Client: The site I want to cover has a tyrosine on one of its helices, and the target is a CBS domain-containing protein from Myxococcia, possibly just one domain of it.

The target sequence is: MGEVKVRDIMSTTLVTLDRVESVDLAEKAMTYGRIRHLPVVEGERLVGLVTHRDILRAQVSSLVALSPEERTEIKTSVPVREIMRREVRTVTPDTPVLEAARVLKENKYGCLPVVEGDKLVGIITEADFIDLVINALEREQA

My starting design, a 77-residue minibinder, is: MSVEEMKERNRRLIEQLFEEIERRGIEKLPYRLLDEFVKEIRELVENTDSMSRLMHLKRFLKYLLIRAERGEPGGYQ

Predicted complex (target, then binder):
Amino acid sequence: MGEVKVRDIMSTTLVTLDRVESVDLAEKAMTYGRIRHLPVVEGERLVGLVTHRDILRAQVSSLVALSPEERTEIKTSVPVREIMRREVRTVTPDTPVLEAARVLKENKYGCLPVVEGDKLVGIITEADFIDLVINALEREQA
Amino acid sequence: MSVEEMKERNRRLIEQLFEEIERRGIEKLPYRLLDEFVKEIRELVENTDSMSRLMHLKRFLKYLLIRAERGEPGGYQ
């Protein structure tokens, strides 16, 4: 068996946001794109990660009762770099899938951005590993 | 091609992506929210003269449209 690598299962058509873009844009992108994990970039360089939990946490820290319109105005003024997680575990395209699975098991965000140097080139998630298991089990039944 | 021509091409491609999003997006979101999304991005495009930001916004919209396609996410993210 050739060893399965991260590049063999990773997603490469990624929605990302530049670190200067607003929290409002991040939230809409996650809604419209059905995205749970949004990489934050500067150019092609990975600089952070945003999840829906990160957006909710920022909202809960507001002490002022606001209308929906006022909340949107605030979200459009705050760049994602202000709420993003900066410490992000990553793997490379050449990382064996077994190794990546172990790293993902330790990672409470459910995804691993894939980098070459600092350049973001892909993402893998728990769903990718579930698909791998399903495909392997179906192959045994055939 | 000059930088200014490349900026104009990117702006035109962004507008084409907006038209595609509007054509197909109503089924997934309330119409008023989609209008607000398109207006927000148009303002960002109008208020920047940065090639890098135009290229980013183009890529952002392109991949978002791929993911928003009915029936299939555009990969796990």

How does it meet that tyrosine?

Consultant: All structures and outcomes here are computed, and none rests on a binding measurement. The tyrosine is the target's Y32, and the binder's L29, F37 and L64 lie against it. The binder's second helix runs past the target's L25 and K28, its third covers V15, L17 and A29, and its tail pairs with the backbone of the target's R36 and H37.

Client: How would you characterise binding with R42K in the binder?

Consultant: Severely impaired, by prediction. R42, on the second helix, has no lasting contact with the target, and lysine keeps its positive charge, yet the mutant finds no reliable placement. The contacts don't explain this. We keep the starting design.

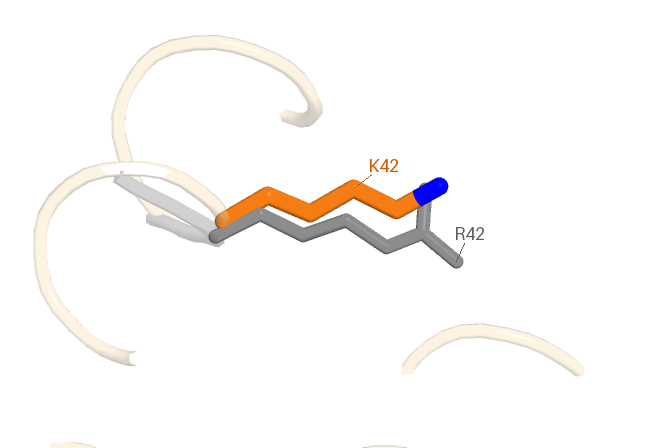
R42K laid onto the earlier pose, with the old side chain gray and the new one orange; target residues, blue in these close-ups, are too distant to appear. The close-ups each come from a single predicted structure, whose polar contacts are dashed; some don't hold up in repeat predictions, and the text doesn't count them.

Client: What is the verdict on Y63H?

Consultant: Predicted to be highly detrimental. Y63, on the third helix, rests against the target's T13, L14 and V15, whereas with histidine the binding mode becomes uncertain. A smaller, more polar ring may cover that partly hydrophobic stretch poorly. Tyrosine stays.

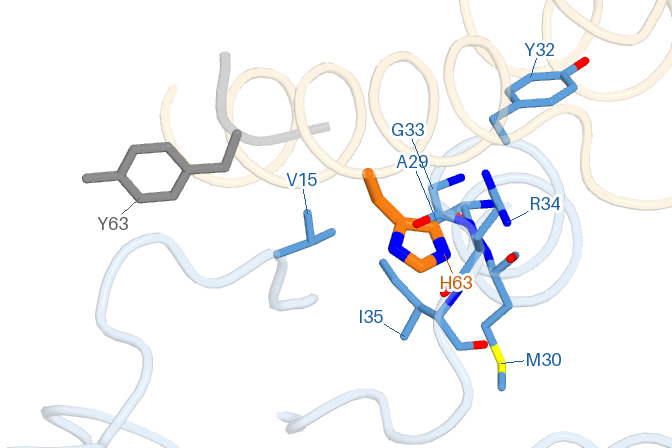
Y63H laid onto the earlier pose, with target residues including V15, Y32, G33 and I35.

Client: Would G74L strengthen the binder's grip?

Consultant: No, it is expected to weaken it greatly. G74, in the tail, hydrogen-bonds through its backbone to the target's T13, and the leucine version has no dependable pose. Glycine allows backbone angles that leucine resists, so the tail may need that freedom. We leave it alone.

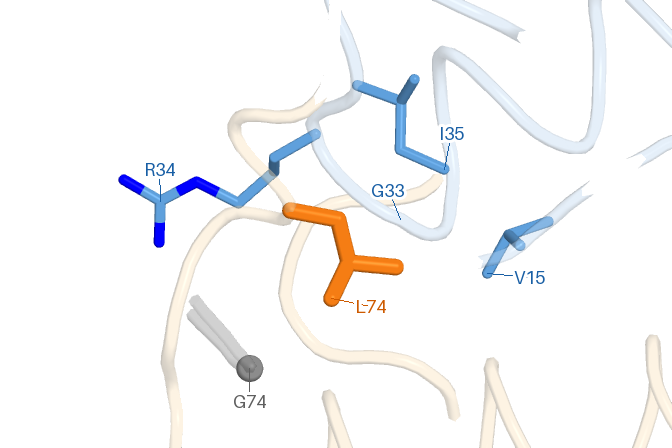
G74L laid onto the earlier pose, near the target's V15, G33, R34 and I35.

Client: I'm thinking about A68L. Is it worth it?

Consultant: Probably, yes: a gain in binding is predicted. A68, on the third helix, only grazes the target's Y32, and leucine makes no lasting target contact, but the whole binder shifts. Its L44 now meets the target's L25, and its S52 hydrogen-bonds to the target's D18 and G43 backbone. In exchange, the binder's L29, E40 and I41 lose contacts with the target's Y32, S22 and L25, respectively. The benefit seems indirect, perhaps through changed packing within the binder. This becomes the best design so far.

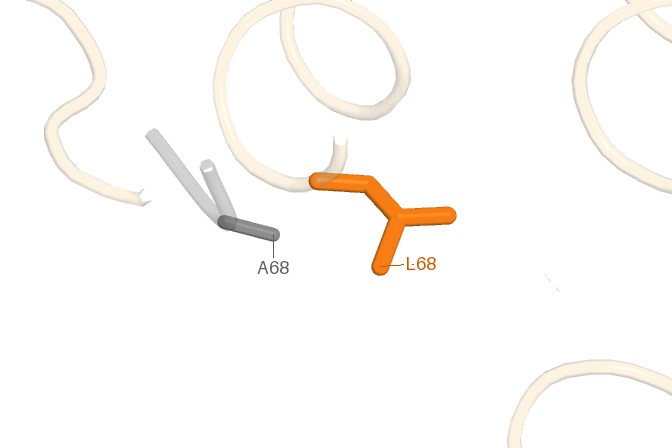
A68L with the old binder laid onto the new pose, and no target residue near enough to draw.

Client: With A68L in place, how does Y63F affect binding?

Consultant: It is predicted to impair it badly. In the shifted pose, the binder's Y63 lies against the target's V15, G33 and I35 and hydrogen-bonds to the G33 backbone. Phenylalanine lacks the hydroxyl, and the mutant cannot be placed with confidence. That suggests the ring alone is insufficient, so Y63 remains.

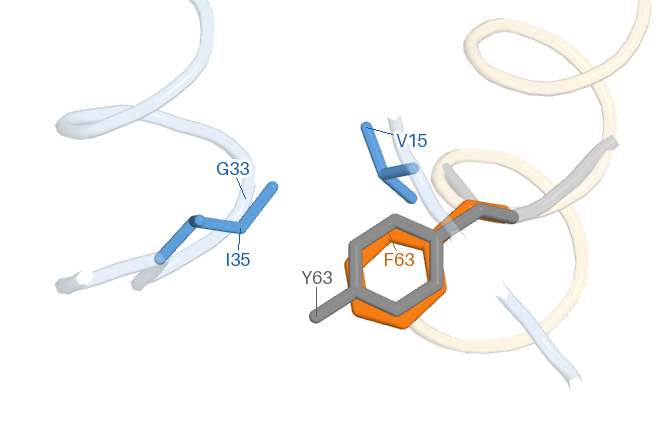
Y63F laid onto the earlier pose, beside the target's V15, G33 and I35.

Client: And your verdict on H56S?

Consultant: Beneficial, according to the prediction. H56, on the third helix, hydrogen-bonds to the target's T16 and G43 backbone and touches T16 and V41. Serine keeps a hydrogen bond to T16 and settles against the target's L17, giving up the rest. A small polar side chain may simply fit better beside this loop. A68L/H56S is now the best design so far.

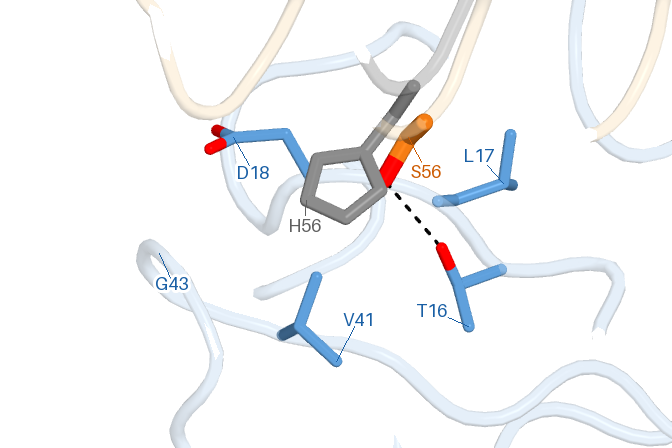
H56S among the target's T16, L17, D18, V41 and G43.

Client: Would Q16E tighten the hold further?

Consultant: No, the modelled hold is much weaker. Position 16 is on the binder's first helix, and neither residue engages the target steadily. Elsewhere, the binder's F37 loses the target's A29, and its R67 loses the target's R34. How the added negative charge would cause that is unclear. We keep Q16.

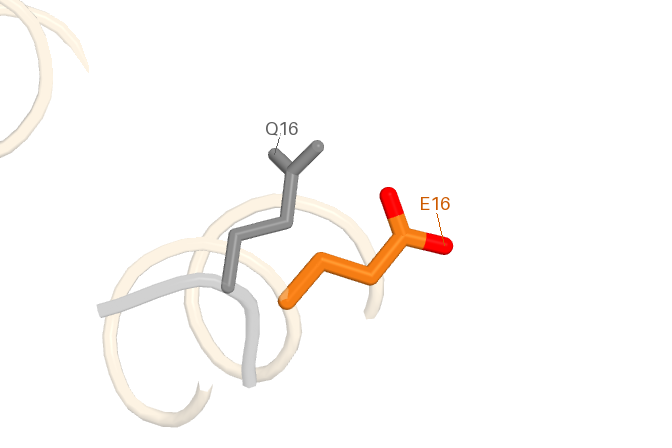
Q16E with the old binder laid onto the new pose, and no target residue within drawing range.

Client: Is E69R worth making?

Consultant: Not for binding, as little change is expected. Neither glutamate nor arginine at this third-helix position holds on to the target, which may be why reversing the charge is tolerated. It is not carried forward.

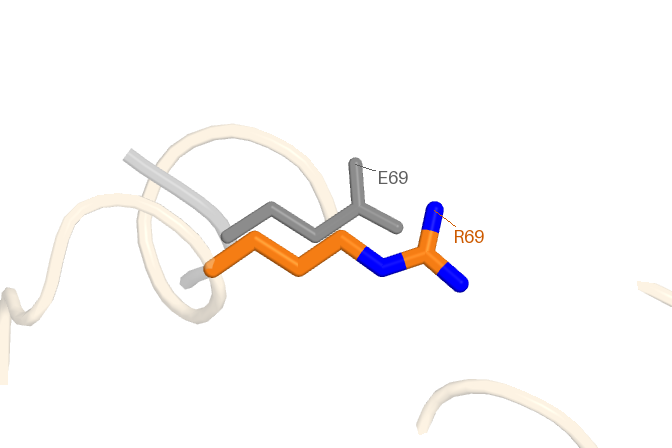
E69R, with no target residue close enough to show.

Client: How would you describe Y63F now that H56S is present?

Consultant: Predicted binding is again much impaired. Phenylalanine still touches the target's V15 and I35, but loses tyrosine's packing and hydrogen bond at G33. The binder's P30 and Y31 pick up contacts around the target's G33 and R34, while its L44 and S52 lose those gained with A68L. With both histidine and phenylalanine faring poorly, I infer that this position needs the large ring and the hydroxyl together. We stay with A68L/H56S.

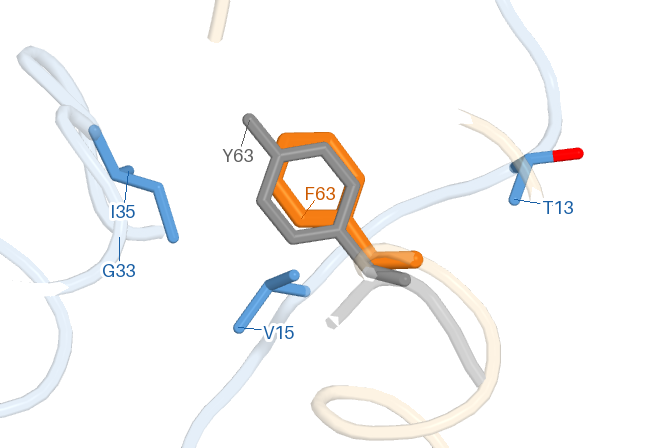
Y63F next to the target's T13, V15, G33 and I35.

Client: What is your call on F60L?

Consultant: Detrimental, in the prediction. F60, on the third helix, covers the target's V15 and A29, and leucine reaches both too. The binder's L64 gains a contact with the target's Y32, and its Y76 a backbone hydrogen bond to the target's T125, but its Y63 loses the bond to the target's G33. The larger ring may fill this hydrophobic patch better and help position Y63. F60 is retained.

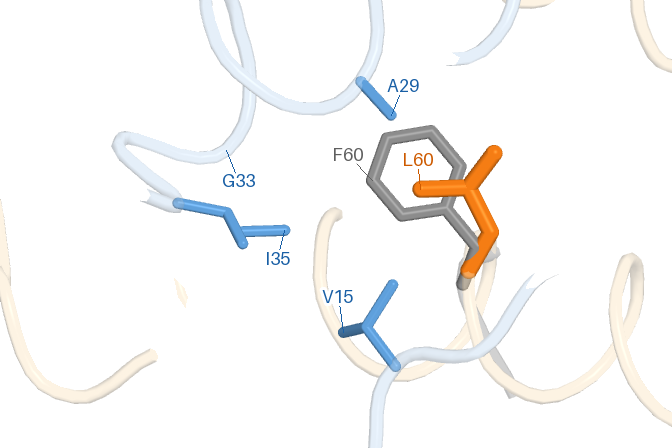
F60L facing the target's V15, A29, G33 and I35.

Client: Does R70N make the grip any stronger?

Consultant: No, it is predicted to loosen it sharply. R70, on the third helix, has no persistent target partner, yet asparagine leaves the binder without a trustworthy pose. Asparagine removes a charge and suits helices less well, but the contacts offer no explanation. Arginine stays.

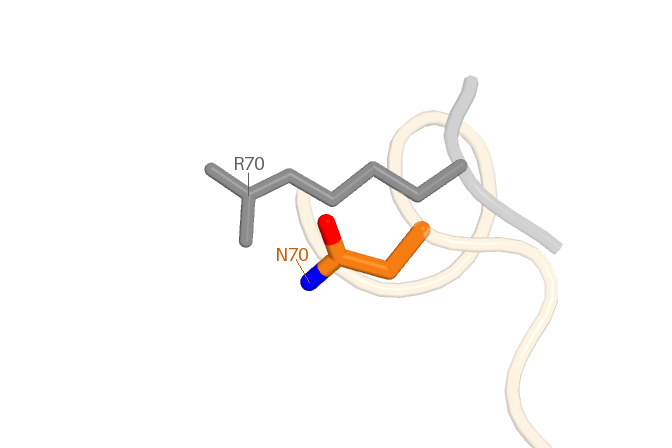
R70N, with no target residue near enough to be drawn.

Client: I'm considering L64H. Should I make it?

Consultant: Probably not, since binding is predicted to fall steeply. L64, on the third helix, just brushes the target's Y32 and G33, and with histidine no clear binding mode emerges. A polar ring might disturb either that edge of the interface or the binder's own packing. We keep leucine.

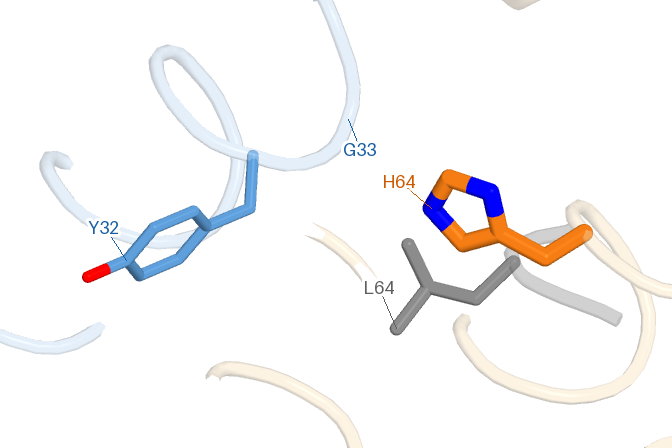
L64H alongside the target's Y32 and G33.

Client: What happens to binding with S52D?

Consultant: It is heavily impaired in the model. S52, on the third helix, hydrogen-bonds to the target's D18 and G43 backbone. Aspartate still touches G43, but loses both bonds and puts a negative charge beside D18. Replacing a hydrogen-bond donor with a repelling group is the likely problem, so S52 stays.

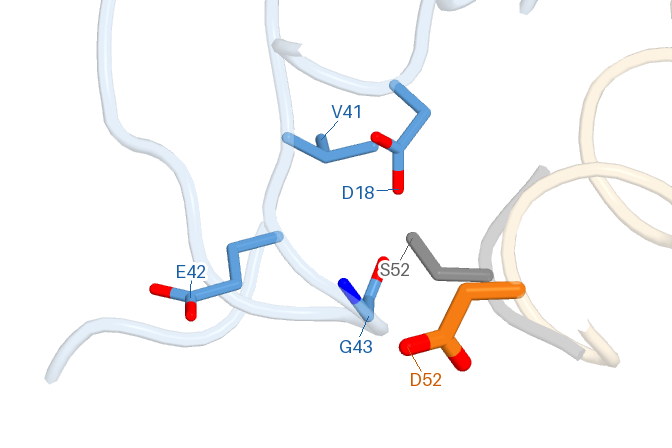
S52D near the target's D18, V41, E42 and G43.

Client: How do you judge L34M?

Consultant: Strongly detrimental, as computed. L34, on the second helix, leans on the target's Y32, and so does methionine. The binder's S56 even gains a hydrogen bond to the target's D18 backbone. These contacts don't account for the drop, though branched leucine may hold its shape better than flexible methionine. We don't adopt it.

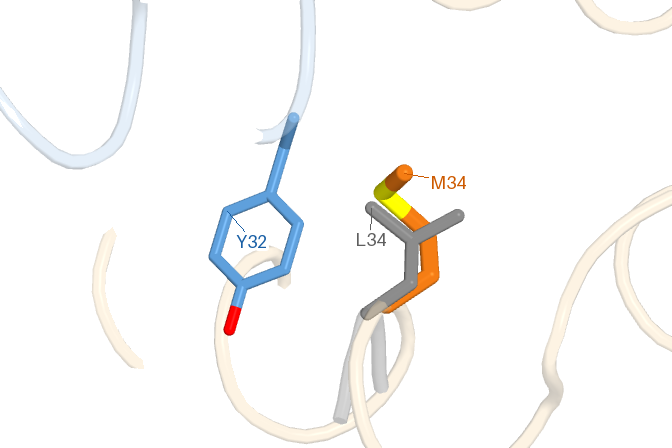
L34M against the target's Y32.

Client: Would F60K give a firmer grip?

Consultant: No, a far weaker one is predicted. Lysine puts a charge where phenylalanine covers the target's V15 and A29, and the binder's placement becomes unreliable. Burying a charge on a nonpolar surface is costly. Together with the milder loss for leucine, this suggests a need for both bulk and hydrophobicity. F60 stays.

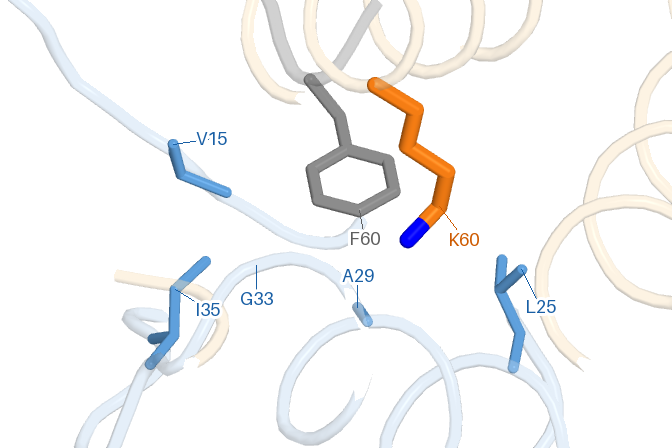
F60K laid onto the earlier pose, with the target's V15, L25, A29, G33 and I35.

Client: What about L57M, is that worthwhile?

Consultant: Not for binding, which is expected to stay about the same. L57, on the third helix, skims the target's E21 and L25, and methionine skims only E21. The binder's Q77 also loses a backbone hydrogen bond with the target's H37. A similar hydrophobic residue seems acceptable at so marginal a contact, but the best design so far is unchanged.

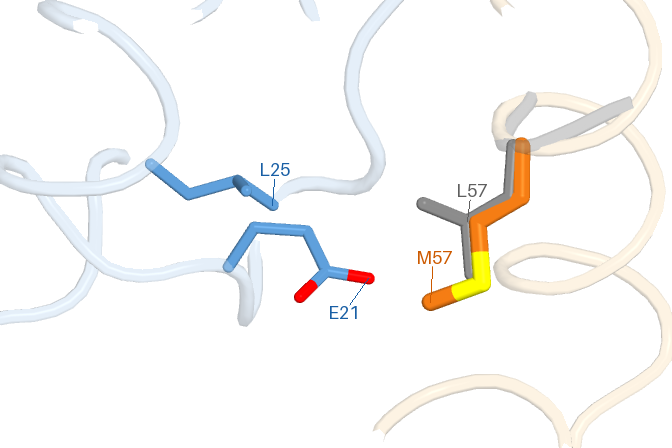
L57M close to the target's E21 and L25.

Client: How would you characterise R53N?

Consultant: Predicted binding is greatly impaired. R53, on the third helix, lies along the target's D18, V20 and E21 and forms a salt bridge with E21. With asparagine, no convincing pose is found. It is short and neutral, so it probably cannot replace arginine's reach and charge at this acidic loop. We keep R53.

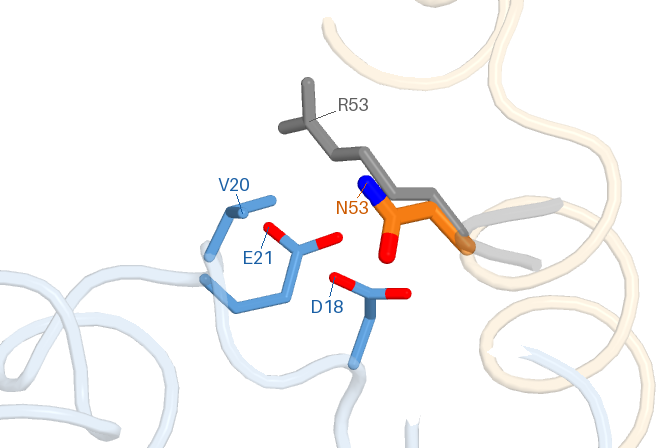
R53N laid onto the earlier pose, by the target's D18, V20 and E21.

Client: So which design comes out best overall?

Consultant: A68L/H56S, which is predicted to bind far better than the starting design, with a confidently modelled interface.

Its sequence is: MSVEEMKERNRRLIEQLFEEIERRGIEKLPYRLLDEFVKEIRELVENTDSMSRLMSLKRFLKYLLIRLERGEPGGYQ

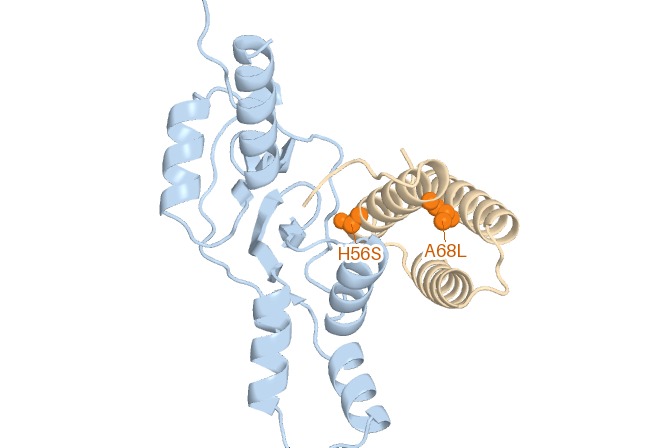
The final complex, with the target pale blue, the binder pale orange and the side chains changed by A68L/H56S as orange spheres.

Client: What does this target want from a binder?

Consultant: The predictions favor hydrophobic cover for its helix, supplied by the binder's L33, L34 and F37 on Y32 and its F37 and L44 on L25. They favor a large aromatic at binder position 60 over the target's V15 and A29, and tyrosine at 63 to reach the target's G33 backbone. Along the target's loop from T16 to E21, they favor small hydroxyl side chains at binder positions 52 and 56 and arginine at 53. Leucine at 68 appears to help indirectly. The binder's E40 pairs with the target's K28, and its Q77 with the backbone around the target's H37, though neither is tested by a mutation.

The predictions argue against a negative charge beside the target's D18, a smaller or charged residue at binder position 60, histidine at 64, methionine at 34 and replacing G74 with leucine. They also warn against treating residues outside the interface as free to change, since mutations at the binder's Q16, R42 and R70 all bring large predicted losses.